The surface covered by the binder was a mostly helical face of an XRE family transcriptional regulator from Eggerthella, where nonpolar side chains lay among charged ones, together with part of the protein's N-terminal segment. The binder was a 63-residue miniprotein with two helices. Every structure and effect described here was computed from a model of the interface, not measured.

Target sequence: MNEKYKSGFGEAVRMQRAVCNLTKERLSLMVGINRLTLRRIESGDANPTLDVMYRISEGLGVPLSELIAQAEEAEKRDGTSSKTD

Starting binder, the initial baseline: MSEEELELEERMLREAEKVRRYLKRKLAESGGGNDFFLGMLEIVEEFMEEVAERRARRARAAS

Backbone model:
Amino acid sequence: MNEKYKSGFGEAVRMQRAVCNLTKERLSLMVGINRLTLRRIESGDANPTLDVMYRISEGLGVPLSELIAQAEEAEKRDGTSSKTD
Amino acid sequence: MSEEELELEERMLREAEKVRRYLKRKLAESGGGNDFFLGMLEIVEEFMEEVAERRARRARAAS
Repeated sequence: MNEKYKSGFGEAVRMQRAVCNLTKERLSLMVGINRLTLRRIESGDANPTLDVMYRISEGLGVPLSELIAQAEEAEKRDGTSSKTD
Repeated sequence: MSEEELELEERMLREAEKVRRYLKRKLAESGGGNDFFLGMLEIVEEFMEEVAERRARRARAAS
């Protein structure tokens, strides 16, 4: 299975959650998923369904297509040491 | 299935269609071999297949 997307998506979720000033616990309650599941998604250790990805995007206040674009950008950078925003 | 659940399904499907268009465009631009876009496209297409199956089951049950 191609797992390349998991790291980039998790990074985008973490970054956007920080923009929204939300803890993992708060976001998980807002979207109705387990906090441990959210932690695993953010660290790239889960294989979320589109339903879960959509719910996360809704909780973060961005379209899922935008969150995925951010995930692609995170993947291209192969890390975030050069990005401070 | 409630009106709210049907509306949510429709919203998710519309978003999935947008994401699929985005991913297909990116794959065409990259020559079709980008593992990130391929992995994401697989997830999106599985979801759309699942929704199509749900709708077919509902249509059969209503007839």

Step 1 made the binder substitutions E15Y+D35H. E15, in the first helix, had touched target Y54 and P63 and hydrogen-bonded to L64 and S65, while D35, in the second, had met target N2 and K4. The model suggested that the pair greatly loosened binding, and it offered no reliable placement for the binder. Tyrosine may have been too bulky, but its effect could not be separated from that of histidine.

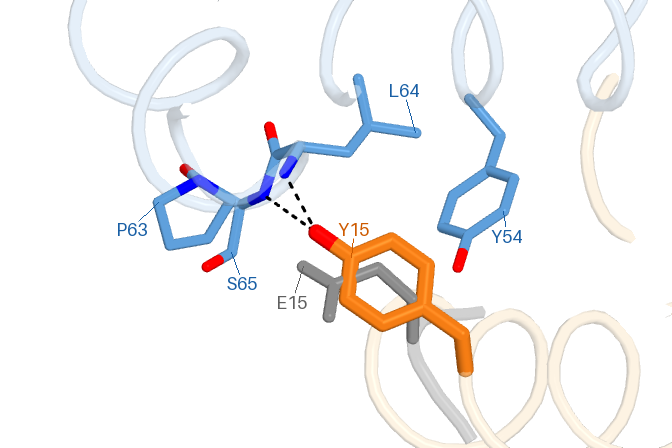
E15Y beside target Y54, P63, L64 and S65, with the old side chain gray, the new one orange and target residues blue. In every panel, a dashed line is a polar contact in that particular model; the discussion ignores those that don't recur across predictions.

Step 2 was M12W+F36W+G39Y+V44Q. M12 had rested on target D51 and Y54, and F36 on target Y5, I68, A71, E72 and E75, whereas G39 and V44 had only grazed the surface. According to the model, the set likely diminished binding. No dependable arrangement emerged, perhaps because three large rings overcrowded the interface.

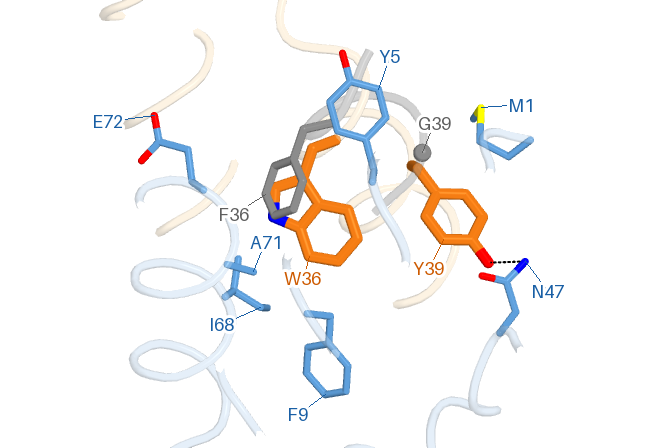
F36W and G39Y near target Y5, F9, N47, I68 and E72.

In step 3, G33R+I43K changed a loop glycine with no regular partner and an isoleucine lying against target Y5, L50 and M53. Predicted affinity was about level with the baseline, which was retained. K43 hydrogen-bonded to target N47 and the P48 backbone, but binder R11 and E15 lost hydrogen bonds elsewhere, so gains and losses may have cancelled.

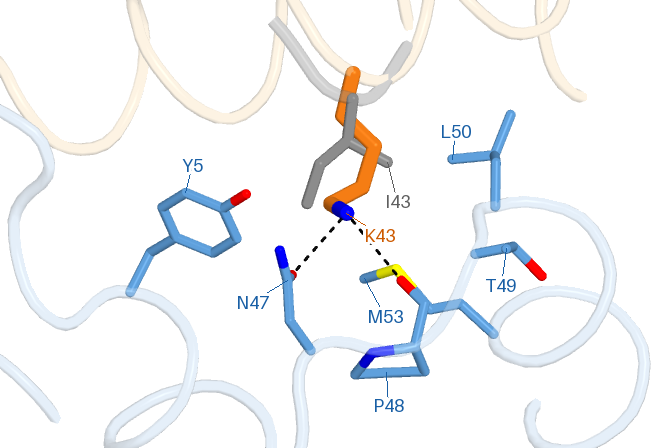
I43K among target Y5, N47, P48, L50 and M53.

Step 4, D35E+G39A, altered the aspartate bonded to target N2 and a glycine that skimmed target N2 and Y5. The modeled complex suggested essentially unchanged binding, and neither substitution was kept. The A39 methyl group settled against both target residues, possibly offsetting the loss of the side-chain hydrogen bond at position 35 and of some binder E15 contacts.

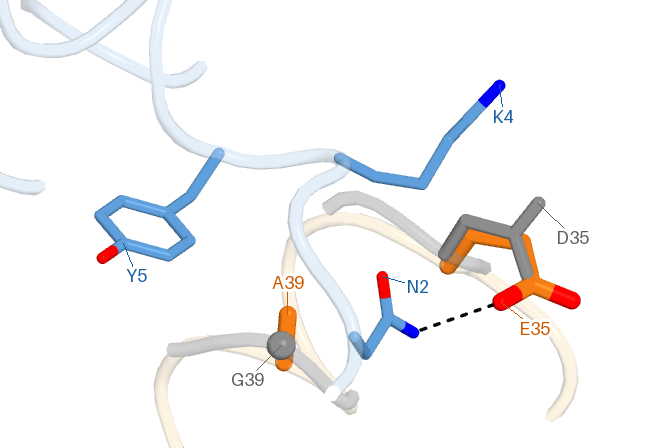
D35E and G39A beside target N2, K4 and Y5.

Step 5 was K26Y+D35H. K26 had scarcely reached target E72, and D35 had engaged target N2 and K4. By the model's account, the pair likely weakened binding, and the binder's position became uncertain. Histidine at 35 had now appeared in two poorer variants, which made it suspect, though it had not been tested alone.

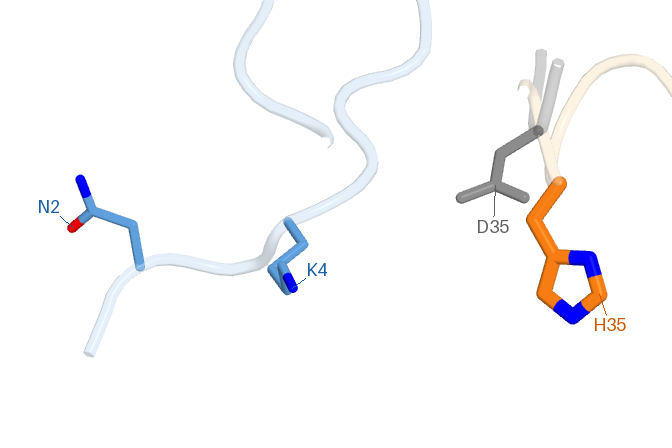
D35H beside target N2 and K4.

In step 6, E15M+V44A replaced the glutamate bonded to target L64 and S65 and a valine at the edge of target L50. Computed affinity fell far below the baseline. With no trustworthy pose, contacts could not explain the drop, although methionine, like tyrosine before it, put a sizable uncharged group at position 15.

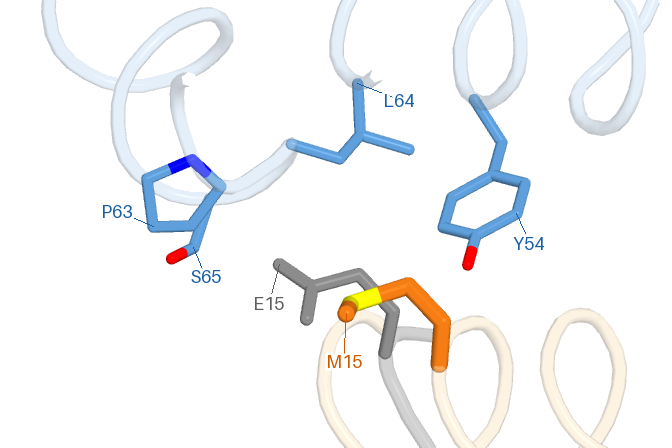
E15M beside target Y54, P63, L64 and S65.

Step 7 was L8F+R11N+Y22L+F36V. L8 had touched target Y54, R11 had bonded to target Y54 and E58, Y22 had leaned on target A69, and F36 had spanned target Y5 and the helix from I68 to E75. The model pointed to looser binding. F8 reached target Y54 and R55 and L22 met target S65, but N11 lost the hydrogen bond and salt bridge, and V36 kept only target Y5. The shorter side chains at 11 and 36 plausibly could not reach their partners.

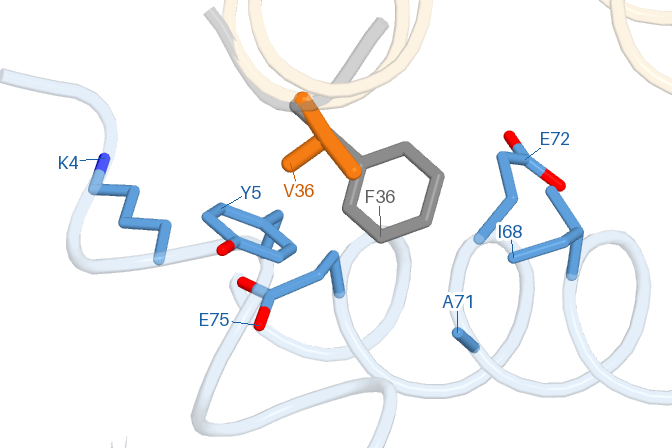
F36V near target Y5, I68, A71, E72 and E75.

Step 8, D35S+G39A, returned to the residues facing target N2, K4 and Y5. The prediction indicated little or no effect on binding, so the starting design remained the baseline. S35 kept only a backbone hydrogen bond to target N2, and A39 again met target N2 and Y5. Taken with step 4, this implied that aspartate was dispensable, at least alongside A39.

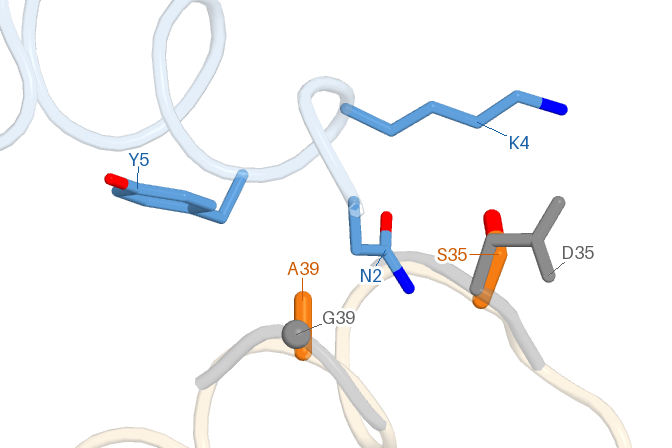
D35S and G39A beside target N2, K4 and Y5.

Step 9 was M12A+Y22Q+F37M+I43K. M12 had contacted target D51 and Y54, Y22 target A69, F37 target E72, and I43 target Y5, L50 and M53. Predicted affinity rose, and this variant became the baseline. A12 still touched target Y54 and M37 target E72, while Q22 made only glancing contact. K43 lay along target M53 and hydrogen-bonded to target N47 and the P48 backbone. Lysine's nonpolar stem and charged tip seemed suited to this boundary, but it had brought no net gain in step 3, so it could not take sole credit.

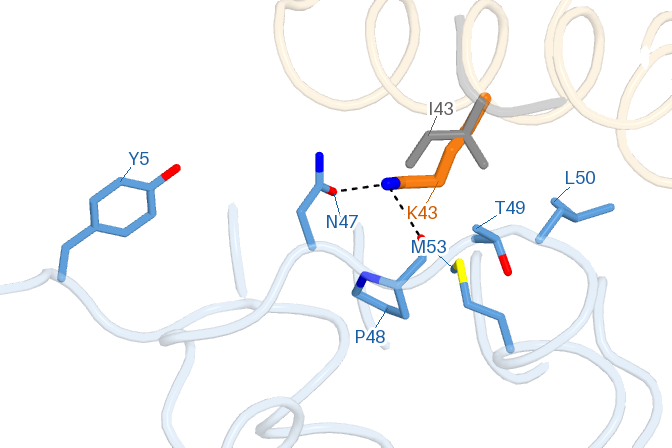
I43K with target N47, P48, T49, L50 and M53.

Step 10, K18L+K43R, replaced a lysine that brushed target S65 and the lysine newly bonded to target N47 and P48. The modeled complex suggested looser binding. R43 retained both hydrogen bonds but lay on target Y5 instead of M53, and L18 found no consistent partner. Those bonds alone were apparently not enough to preserve the interface.

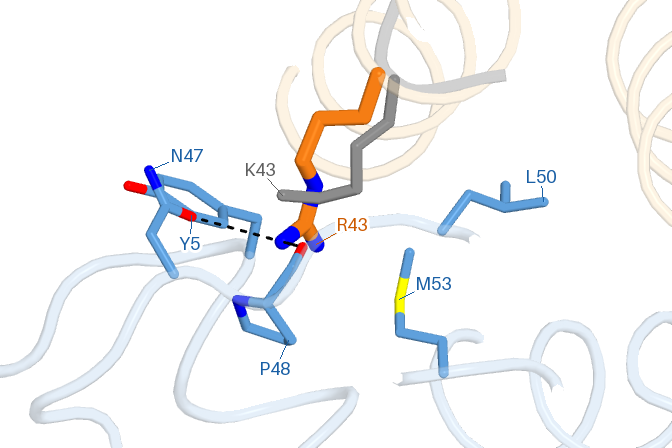
K43R among target Y5, N47, P48, L50 and M53.

Step 11 was A16L+F36L+K43H+F47D. A16 had sat near target L50, F36 on target A71, E72 and E75, K43 at target N47, P48 and M53, and F47 on target L50 and D51. From what the model said, binding was likely much diminished, and the binder could not be placed with confidence. One possible cause among several was the negative charge introduced beside the target's nonpolar L50 and acidic D51.

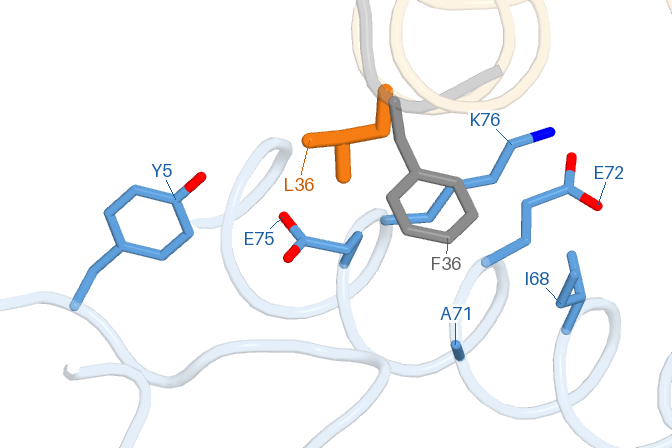
F36L, laid onto the earlier design's pose, near target I68, A71, E72 and E75.

In step 12, E15A+L23A shortened a glutamate that touched target Y54 and bonded to the target L64 backbone, and a leucine in faint contact with target I68. Computed affinity was raised, and both substitutions entered the baseline. A15 stayed against target Y54, while binder K18 gained contact with target S65 and binder Q22 with target I68. Smaller side chains may have let the first helix seat better, outweighing the lost hydrogen bond and the approach of binder K26 to the like-charged target K76.

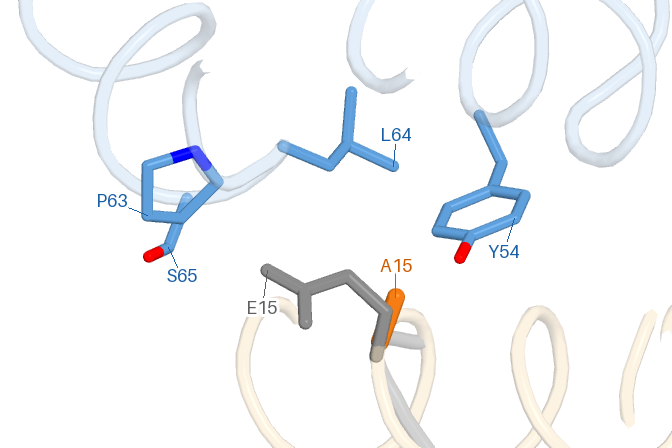
E15A beside target Y54, P63, L64 and S65.

Step 13 was E42A+F47N. E42 had hardly met target N2, whereas F47 had covered target L50 and D51. The model suggested that the pair loosened binding. N47 of the binder kept only target L50, A42 had no stable contact, and binder K43 lost its hold on target Y5 and L50. A small amide was probably a poorer cover for leucine than an aromatic ring, in keeping with step 11.

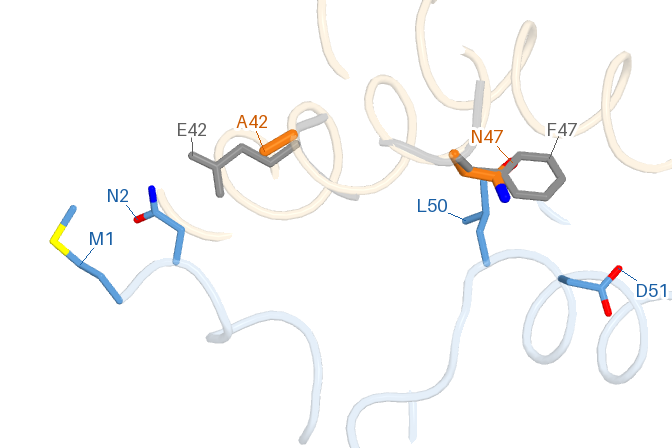
F47N and E42A with target M1, N2, L50 and D51.

Step 14, A15T+R54E, changed the alanine against target Y54 and a binder arginine just within reach of target D51. In the prediction, binding was likely far weaker. T15 added contact with target L64, but binder V19 and Q22 lost their packing on target S65 and I68, respectively, and binder E54 made no lasting contact. Branched threonine may have displaced the helix, or the reversed charge may have repelled target D51.

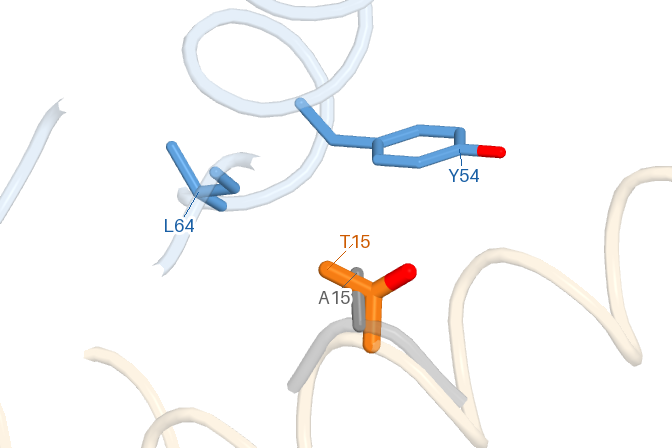
A15T beside target Y54 and L64.

In step 15, L38M+V44L altered a leucine at the fringe of target N2 and a valine now resting on target L50. Expected affinity was sharply lowered. L44 still touched target L50, M38 had no steady partner, and binder A15 gained target L64. These contacts did not explain so large a loss, though crowding at position 44 was conceivable.

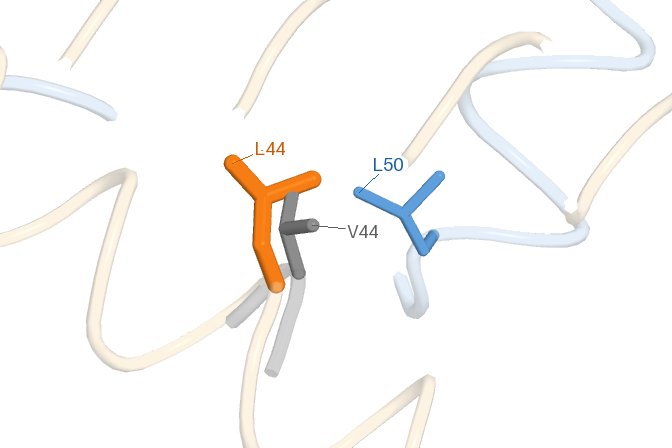
V44L beside target L50.

Step 16 was L8F+V44A. L8 had lain across target Y54 and R55, and V44 against target L50. The modeled complex suggested tighter binding, and both substitutions were kept. F8 presented a broader surface to the same partners. A44 largely withdrew from target L50, which binder A16 and V19 now contacted, so the smaller residue may have made room for the first helix. Each substitution had earlier appeared in a poorer variant, in steps 6 and 7, a reminder that a combination's outcome need not apply to each member.

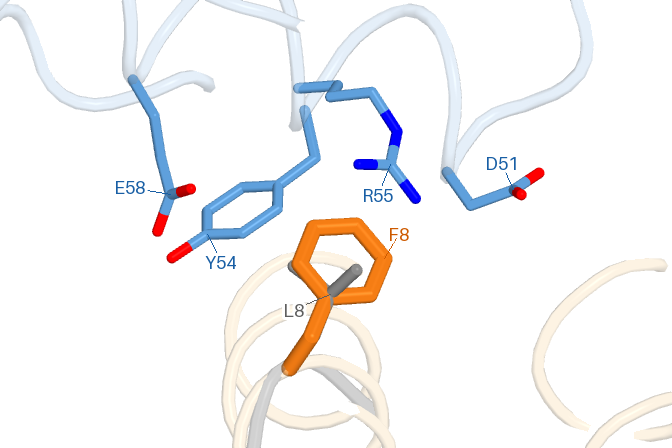
L8F near target D51, Y54, R55 and E58.

The best design thus carried L8F+M12A+E15A+Y22Q+L23A+F37M+I43K+V44A, accumulated in steps 9, 12 and 16. It was predicted to bind far better than the starting design, through a confidently modeled interface.

Final binder: MSEEELEFEERALRAAEKVRRQAKRKLAESGGGNDFMLGMLEKAEEFMEEVAERRARRARAAS

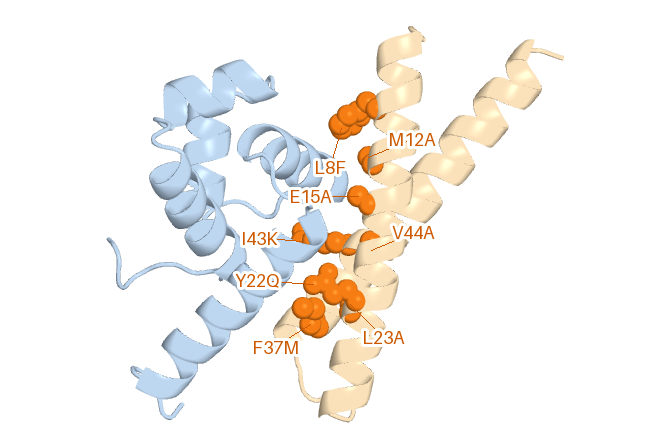
The whole final complex, with the target pale blue, the binder pale orange and side chains that differ from the start as orange spheres.

On the binder's first helix, the predictions favored a nonpolar group such as phenylalanine at 8 over target Y54 and R55, arginine at 11 to reach target Y54 and E58, and alanines at 12 and 15 against that same tyrosine. V19 covered target L50, L64 and I68, and Q22 bonded to the target S65 backbone. On the second helix, they favored phenylalanine at 36 along target I68 to E75 and at 47 over target L50, methionines at 37 and 40 around target I68, lysine at 43 for target N47 and P48, and a small residue at 44. Binder K26 and N34 supplied polar partners for target E72.

The predictions disfavored variants with tyrosine, methionine or threonine at 15, histidine at 35, side chains larger than valine at 44, an acid at binder position 54, or replacements for R11, F36, K43 or F47. Because every step changed several residues, these preferences remained inferences about combinations.